# Editing a nanobody against a DUF448 domain-containing protein

The target was a bacterial DUF448 domain-containing protein, possibly a single domain of the full chain. The binder was a 116-residue nanobody (VHH), numbered sequentially here rather than by an antibody scheme. All complexes were modelled, so the structures and binding outcomes are predictions, not measurements.

Target sequence: MSFARPSARAVHVPMRTCVGCRRRAPAAELLRVHRAGDGVLALGAGPGRGAWLCGEPSTLTCFDQAVRRRALARTLRAALSATELAELRATLEGRRLGGPTPEETKA

Starting nanobody: QVQLQESGGGLVQPGGSLRLSCAASGDISGIYLMGWYRQSPGKQRELVATITVTGSTKHVYSVKGRFTISRENAKNAWYLQMNSLKPEDTGVYYCHAVEVGGGESWGQGTQVTVSS

A model of the two together, with the target as the first chain:
Amino acid sequence: MSFARPSARAVHVPMRTCVGCRRRAPAAELLRVHRAGDGVLALGAGPGRGAWLCGEPSTLTCFDQAVRRRALARTLRAALSATELAELRATLEGRRLGGPTPEETKA
Amino acid sequence: QVQLQESGGGLVQPGGSLRLSCAASGDISGIYLMGWYRQSPGKQRELVATITVTGSTKHVYSVKGRFTISRENAKNAWYLQMNSLKPEDTGVYYCHAVEVGGGESWGQGTQVTVSS
Repeated sequence: MSFARPSARAVHVPMRTCVGCRRRAPAAELLRVHRAGDGVLALGAGPGRGAWLCGEPSTLTCFDQAVRRRALARTLRAALSATELAELRATLEGRRLGGPTPEETKA
Repeated sequence: QVQLQESGGGLVQPGGSLRLSCAASGDISGIYLMGWYRQSPGKQRELVATITVTGSTKHVYSVKGRFTISRENAKNAWYLQMNSLKPEDTGVYYCHAVEVGGGESWGQGTQVTVSS
């Protein structure tokens, strides 16, 4: 005698498109970049339009492709400086899906 | 309109060292990412290391601990220090730059040969 198990796939899974390579994937497999309220680029949840990028191992490849296609600036509706792009790229390189523990992030 | 010029390649014995240099000229104000790629015989061009305009670096696993990318600020030059060289490091090394607007530039390539 076996019970039917609830399927994690029975519910709608939010889908997003990577602005670099254009792959559609569940949002949980992608990184989100947005403009915070002070205009600073930030990762993760937050208000406003988000740009979505593949997670590791493709993150930086997709980031650079999004810059080459001007897709990042267009999606965020913002001009991006070389310094802003360099800082964002560095942040993305150190980020993995699931993120660091809260203690590491809040230190 | 960015032009890149490599130098520093050559023939070296296993375990030896070389330092590659890349000089950038033209309108370099938009460069946010600089790097080195290589192409080994019979293989596709592959990333070796990158450095951003703010100094953040990344090296691929096969060269980590042996190669170090670095840059000069105002001169817009970047370097690849290659230590503990192995025969598998043999190939043509290209410097590379990416600009904010999406443009990219490549150097002509410099040969590195690691052989006894």

The site centred on two helical stretches of the target, roughly L60 to R68 and A82 to E93, with nearby loop residues including R70 and R96. Its nonpolar F63, V67, A82, L85 and A86 were accompanied by charged D64, R68, E87, R89 and E93. Each variant was built on the current lead, the best design up to that point, and compared with it.

## 1. T54->Q

The binder's T54, in CDR2, rested against target A86 and was changed to glutamine. The predicted outcome was a large decline in binding. The variant had no reliable pose from which to read contacts. A long, flexible amide may suit the small nonpolar surface of an alanine less well than compact threonine does.

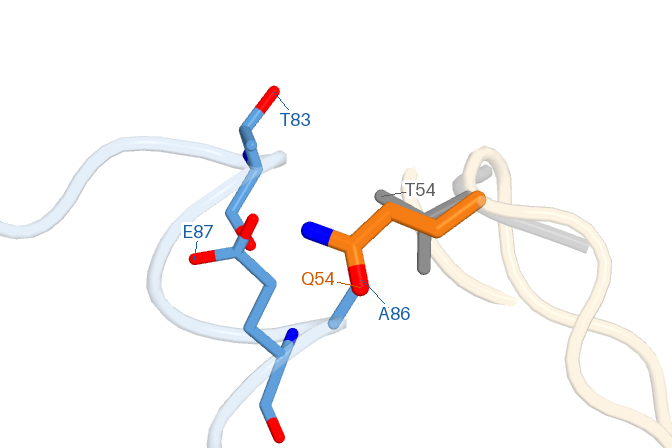
T54->Q overlaid on the earlier pose near target T83, A86 and E87, with the old side chain gray, the new one orange and target residues blue. In every panel, a dashed line is a polar contact in that particular model; the text follows the consensus of the predictions, so the two can differ.

## 2. V100->I

In CDR3, the binder's V100 sat against target A82 and L85. For the V100->I variant, binding was expected to be much weaker than the current lead's. No dependable binding mode emerged. Isoleucine keeps valine's chemistry and adds just one carbon, so the space here may already have been full.

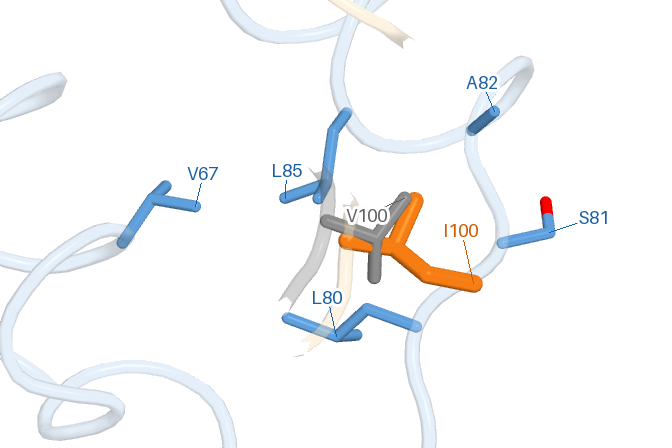
V100->I beside target V67, L80, S81, A82 and L85.

## 3. T54->I + G101->D

The binder's T54 contacted target A86, while G101 in CDR3 made a backbone hydrogen bond to target R70. The binder with T54->I + G101->D was predicted to outbind the current lead, and both edits were carried forward.

I54 covered A86 and also reached target E87, whereas D101 only grazed target V67 and R70. Isoleucine keeps threonine's branching close to the backbone while adding nonpolar surface, and aspartate could complement the nearby arginines, though no salt bridge appeared. Neither edit was tested alone, so the gain belongs to the pair.

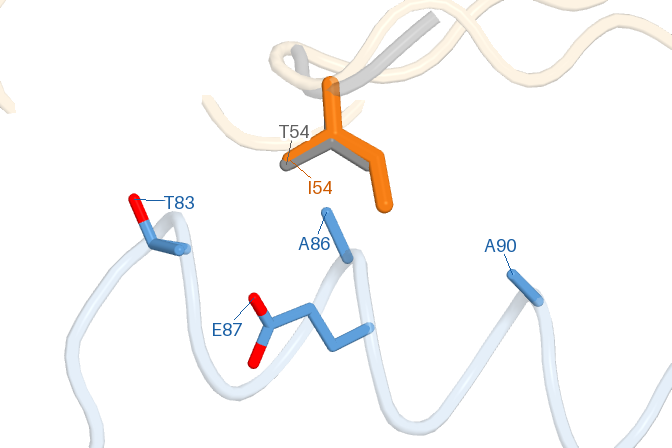
T54->I beside target T83, A86, E87 and A90.

## 4. S56->D

The binder's S56, in CDR2, brushed target A90. The S56->D variant brought no predicted gain and no loss, and serine stayed. Aspartate touched A90 just as lightly. A small polar residue at this edge of the interface probably faces mostly solvent, where a charge makes little difference.

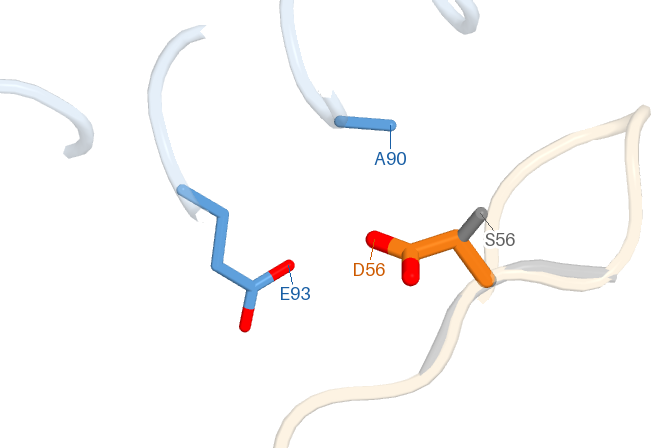
S56->D, with the old binder overlaid on the new pose, near target A90 and E93.

## 5. I54->G

The binder's I54 lay across target A86 and E87. Against the target, the I54->G form was predicted to perform far worse than the current lead. It could not be placed with confidence. Glycine removes the side chain that covered this part of the helix and may also loosen CDR2.

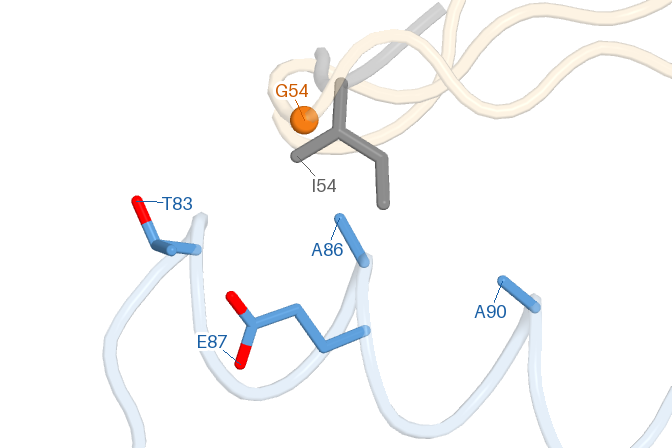
I54->G beside target T83, A86, E87 and A90.

## 6. G103->T

The binder's G103, in CDR3, had no consistent contact with the target and was changed to threonine. The predicted outcome was an improvement, and this variant became the current lead. T103 made no lasting contact either, so the interface does not explain the gain. Replacing one of two neighbouring glycines may have steadied the loop.

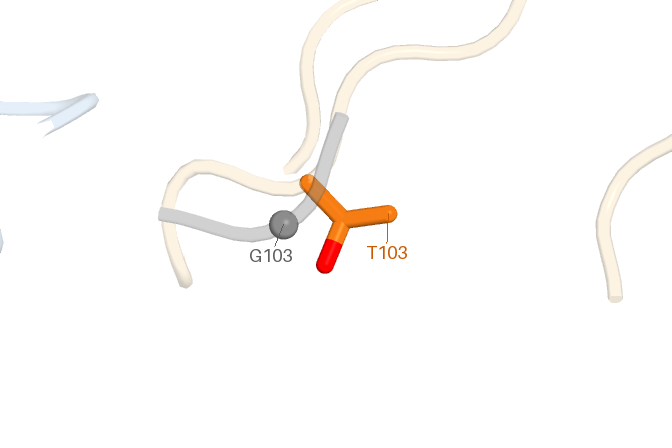
G103->T, with no target residue close enough to be drawn.

## 7. Y32->F

In CDR1, the binder's Y32 hydrogen-bonded to target D64 and pressed against V67, A82 and L85. For the Y32->F variant, binding was expected to be weaker than the current lead's, and tyrosine was retained.

Phenylalanine kept those nonpolar contacts and added target F63, but the bond to D64 disappeared. Since the two residues differ only by a hydroxyl, that bond probably contributed something that ring packing could not replace.

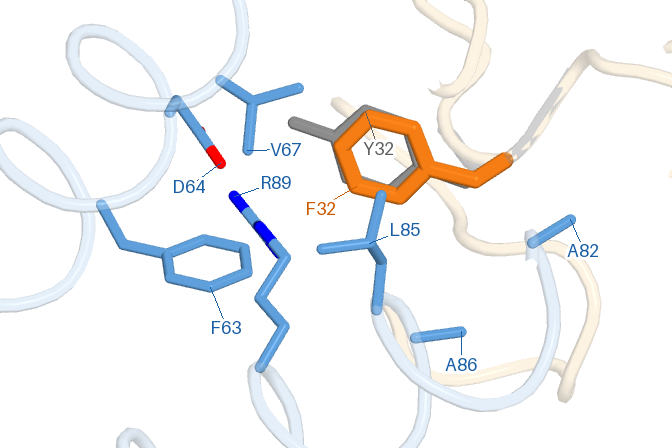
Y32->F among target F63, D64, V67, A82, L85, A86 and R89.

## 8. L33->H + G102->Y

The binder's L33, in CDR1, leaned on target R89, and G102, in CDR3, skimmed target V67 and R68. The binder with L33->H + G102->Y was predicted to underperform the current lead by a wide margin.

Its placement on the target was uncertain. Histidine may be a poorer partner than leucine for arginine's carbon chain, and tyrosine adds a bulky ring where there was no side chain. This variant could not separate the two effects.

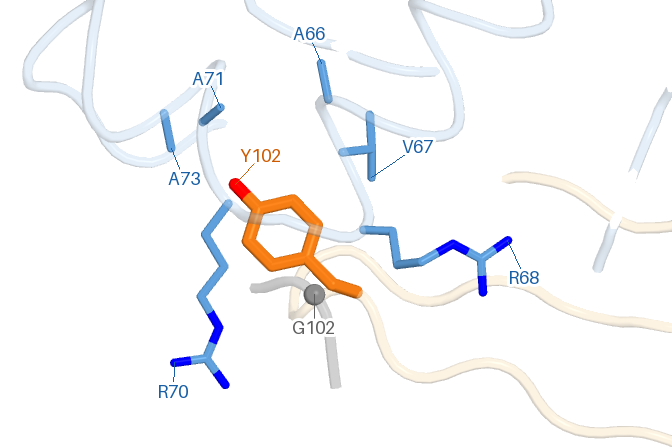
G102->Y near target A66, V67, R68, R70, A71 and A73.

## 9. V53->L

The binder's V53, in CDR2, was packed against target A82. The V53->L variant was dropped, with much poorer predicted binding. Leucine kept A82 and extended to target T83 and A86, so the wider contact does not account for the result. Its longer, differently branched side chain may have disturbed how CDR2 sat on the helix.

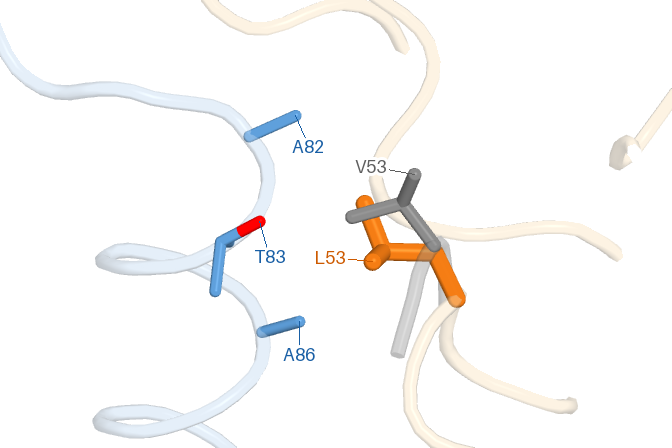
V53->L beside target A82, T83 and A86.

## 10. G30->L + T52->I

The binder's G30, in CDR1, lightly touched target A82, and T52, in CDR2, had only marginal contact with target A86 and R89 in this lead. Against the target, the G30->L + T52->I form was predicted to perform much worse than the current lead.

The nanobody adopted a different pose, in which L30 had no stable contact and I52 merely grazed target V67, L85 and A86. Added bulk or lost backbone freedom may have disfavoured the earlier arrangement, but neither edit can be singled out.

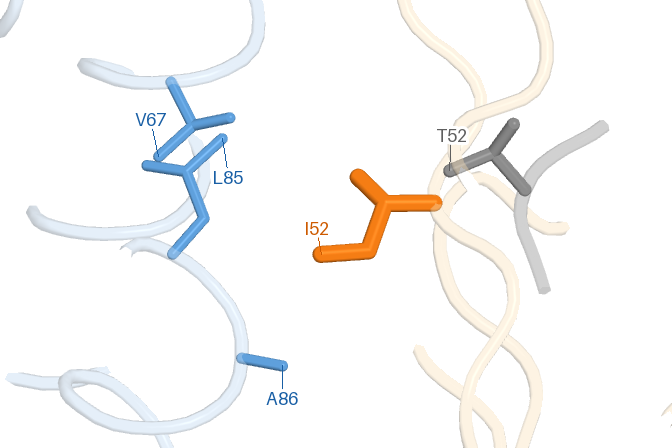
T52->I, with the old binder overlaid on the new pose, near target V67, L85 and A86.

## 11. I31->R

The binder's I31, in CDR1, made glancing contact with target A82 and was changed to arginine. The predicted outcome was a decline in binding. R31 touched A82 just as faintly, leaving the loss unexplained by contacts. Isoleucine may help shape CDR1, or added positive charge may be unwelcome near an arginine-rich target.

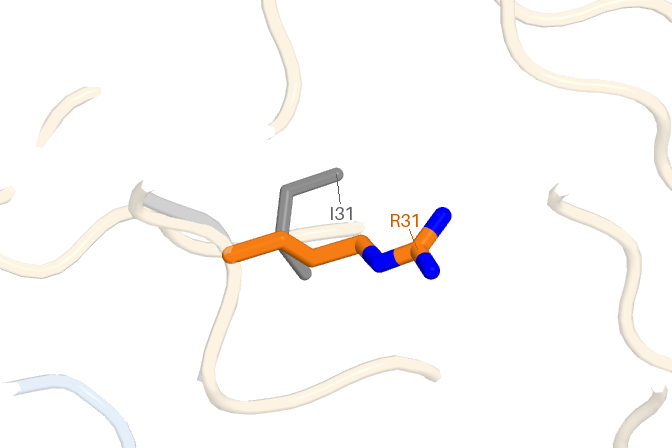
I31->R, with the old binder overlaid on the new pose and no target residue close enough to be drawn.

## 12. I54->R

The binder's I54 covered target A86 and E87 from CDR2. For the I54->R variant, binding was expected to be far weaker than the current lead's. Although arginine could in principle pair with E87, no convincing pose was found. Together with the glutamine and glycine variants, this suggested that the position needs a compact, branched side chain against the helix.

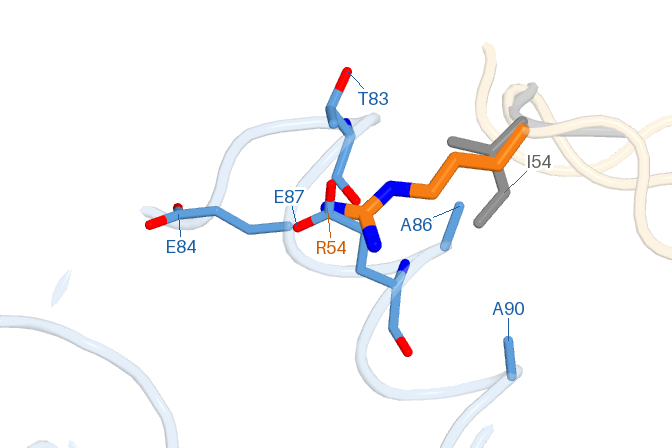
I54->R overlaid on the earlier pose near target T83, E84, A86, E87 and A90.

## 13. G102->R

The binder's G102 passed close to target V67 and R68 with little contact. The binder with G102->R was predicted to fall well short of the current lead, and its model gave no trustworthy pose.

Arginine would bring positive charge near target R68 and R70. However, the variant containing neutral tyrosine here also fared badly, albeit with a second edit. Limited room, or a backbone shape that requires glycine, would fit both results.

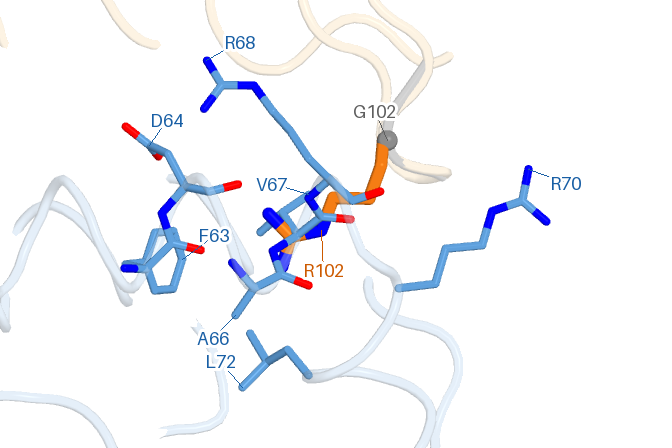
G102->R overlaid on the earlier pose near target F63, D64, A66, V67, R68, R70 and L72.

## 14. S56->Y

The binder's S56 sat at the rim of the interface, just reaching target A90. The S56->Y variant was set aside, as it was predicted to bind less well. Tyrosine settled against A90, and the binder's K58 gained contact with target E93, so the new contacts do not explain the decline. Since aspartate was tolerated, size may matter more than charge here.

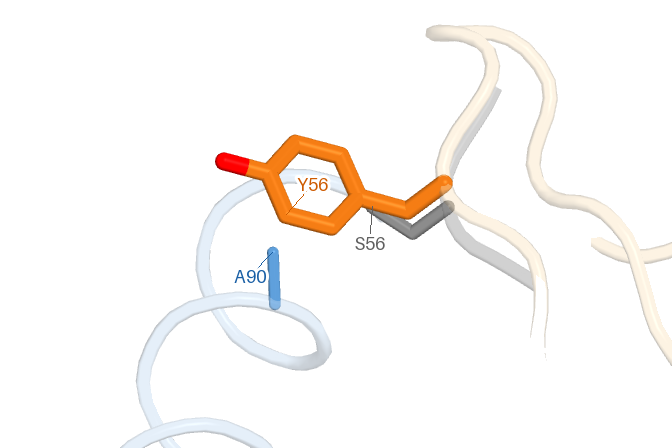
S56->Y beside target A90.

## 15. L33->W

The binder's L33 lay along target R89, directly after Y32 in CDR1. Against the target, the L33->W form was predicted to perform far worse than the current lead.

Tryptophan still contacted R89, but the binder's Y32 lost its hydrogen bond to target D64. The large ring may have shifted its neighbour out of position. The drop exceeded that of Y32->F, hinting at a cost beyond that bond.

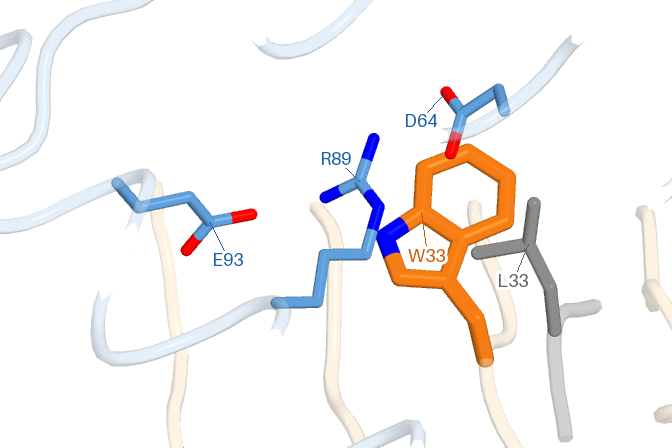
L33->W near target D64, R89 and E93.

## 16. Y32->T

The binder's Y32, bonded to target D64 and nestled against V67, A82 and L85, was changed to threonine. The predicted outcome was a steep decline, and the pose was left unresolved. Threonine has a hydroxyl but is probably too short to reach D64 or fill the nonpolar patch. Phenylalanine's milder loss suggested that the ring provides the main fit and the hydroxyl adds to it.

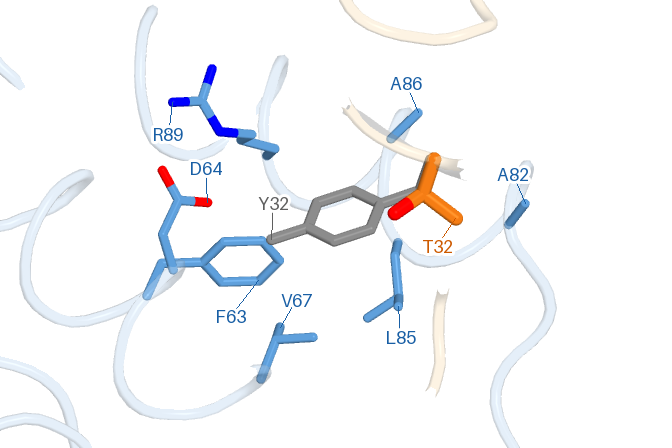
Y32->T overlaid on the earlier pose among target F63, D64, V67, A82, L85, A86 and R89.

## 17. V98->G

The binder's V98, near the start of CDR3, only brushed target R68. For the V98->G variant, binding was expected to be stronger than the current lead's, and the edit was kept. G98 had no persistent target contact, so any benefit was probably indirect. Removing the side chain may have let CDR3 settle more comfortably near R68.

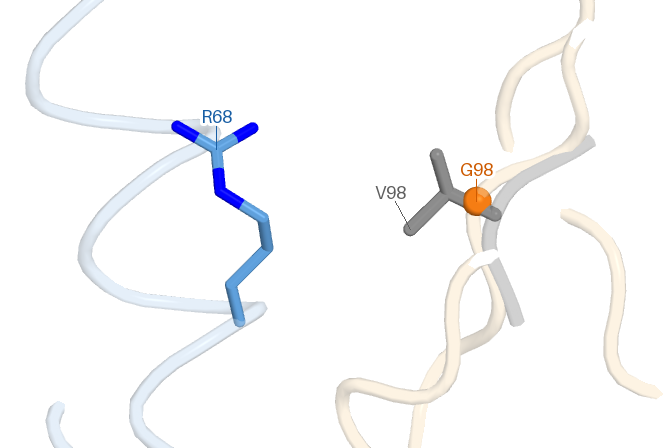
V98->G near target R68.

## 18. T50->I

The binder's T50, in CDR2, made slight contact with target R89. The binder with T50->I was predicted to underperform the current lead severely. I50 remained only marginally in touch with R89, while the binder's T52 lost the packing on target A86 that it had in this lead. The larger side chain, or the missing hydroxyl, may have displaced CDR2.

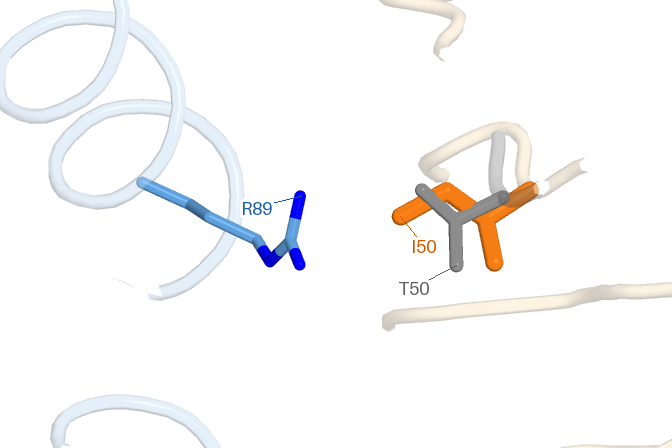
T50->I near target R89.

## The resulting design

The best design carried T54->I + G101->D + G103->T + V98->G. It was predicted to bind far better than the starting nanobody, with moderate confidence in the modelled interface.

Final nanobody: QVQLQESGGGLVQPGGSLRLSCAASGDISGIYLMGWYRQSPGKQRELVATITVIGSTKHVYSVKGRFTISRENAKNAWYLQMNSLKPEDTGVYYCHAGEVDGTESWGQGTQVTVSS

In this model, the binder's D101 made a backbone hydrogen bond to target R70, and its E104 formed a salt bridge with target R68. The binder's K58, initially paired with target E93, lay near the like charge of target R96, a possible weak point that no edit tested.

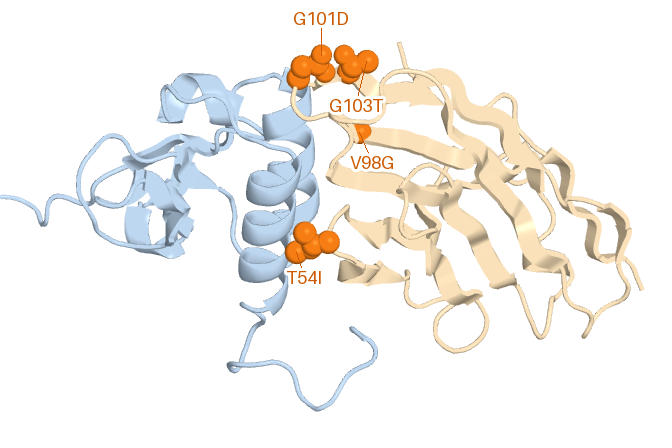
The whole final complex, with the target pale blue, the binder pale orange and side chains that differ from the start shown as orange spheres.

## What this target wants from a binder

The predictions favoured a close fit to the target's nonpolar helical surface. Binder position 32 did best with tyrosine, its ring on target V67, A82 and L85 and its hydroxyl on D64. Compact, branched residues suited the adjoining surface: binder V100 on target A82 and L85, V53 on A82, T52 on A86, and I54 on A86 and E87. Leucine at binder position 33 suited target R89.

Near target R68 and R70, the favoured CDR3 had acidic D101 and E104, glycine at 98 and 102, and threonine at 103, although D101 was never assessed alone.

The predictions argued against enlarging binder positions 33, 50, 53, 100 or 102, placing an aromatic ring at 56, or removing the side chain at 54. They also disfavoured glutamine at 54 and arginine at 31, 54 or 102. A side chain that touched more of this target was often no better in the models than a smaller one that already fitted.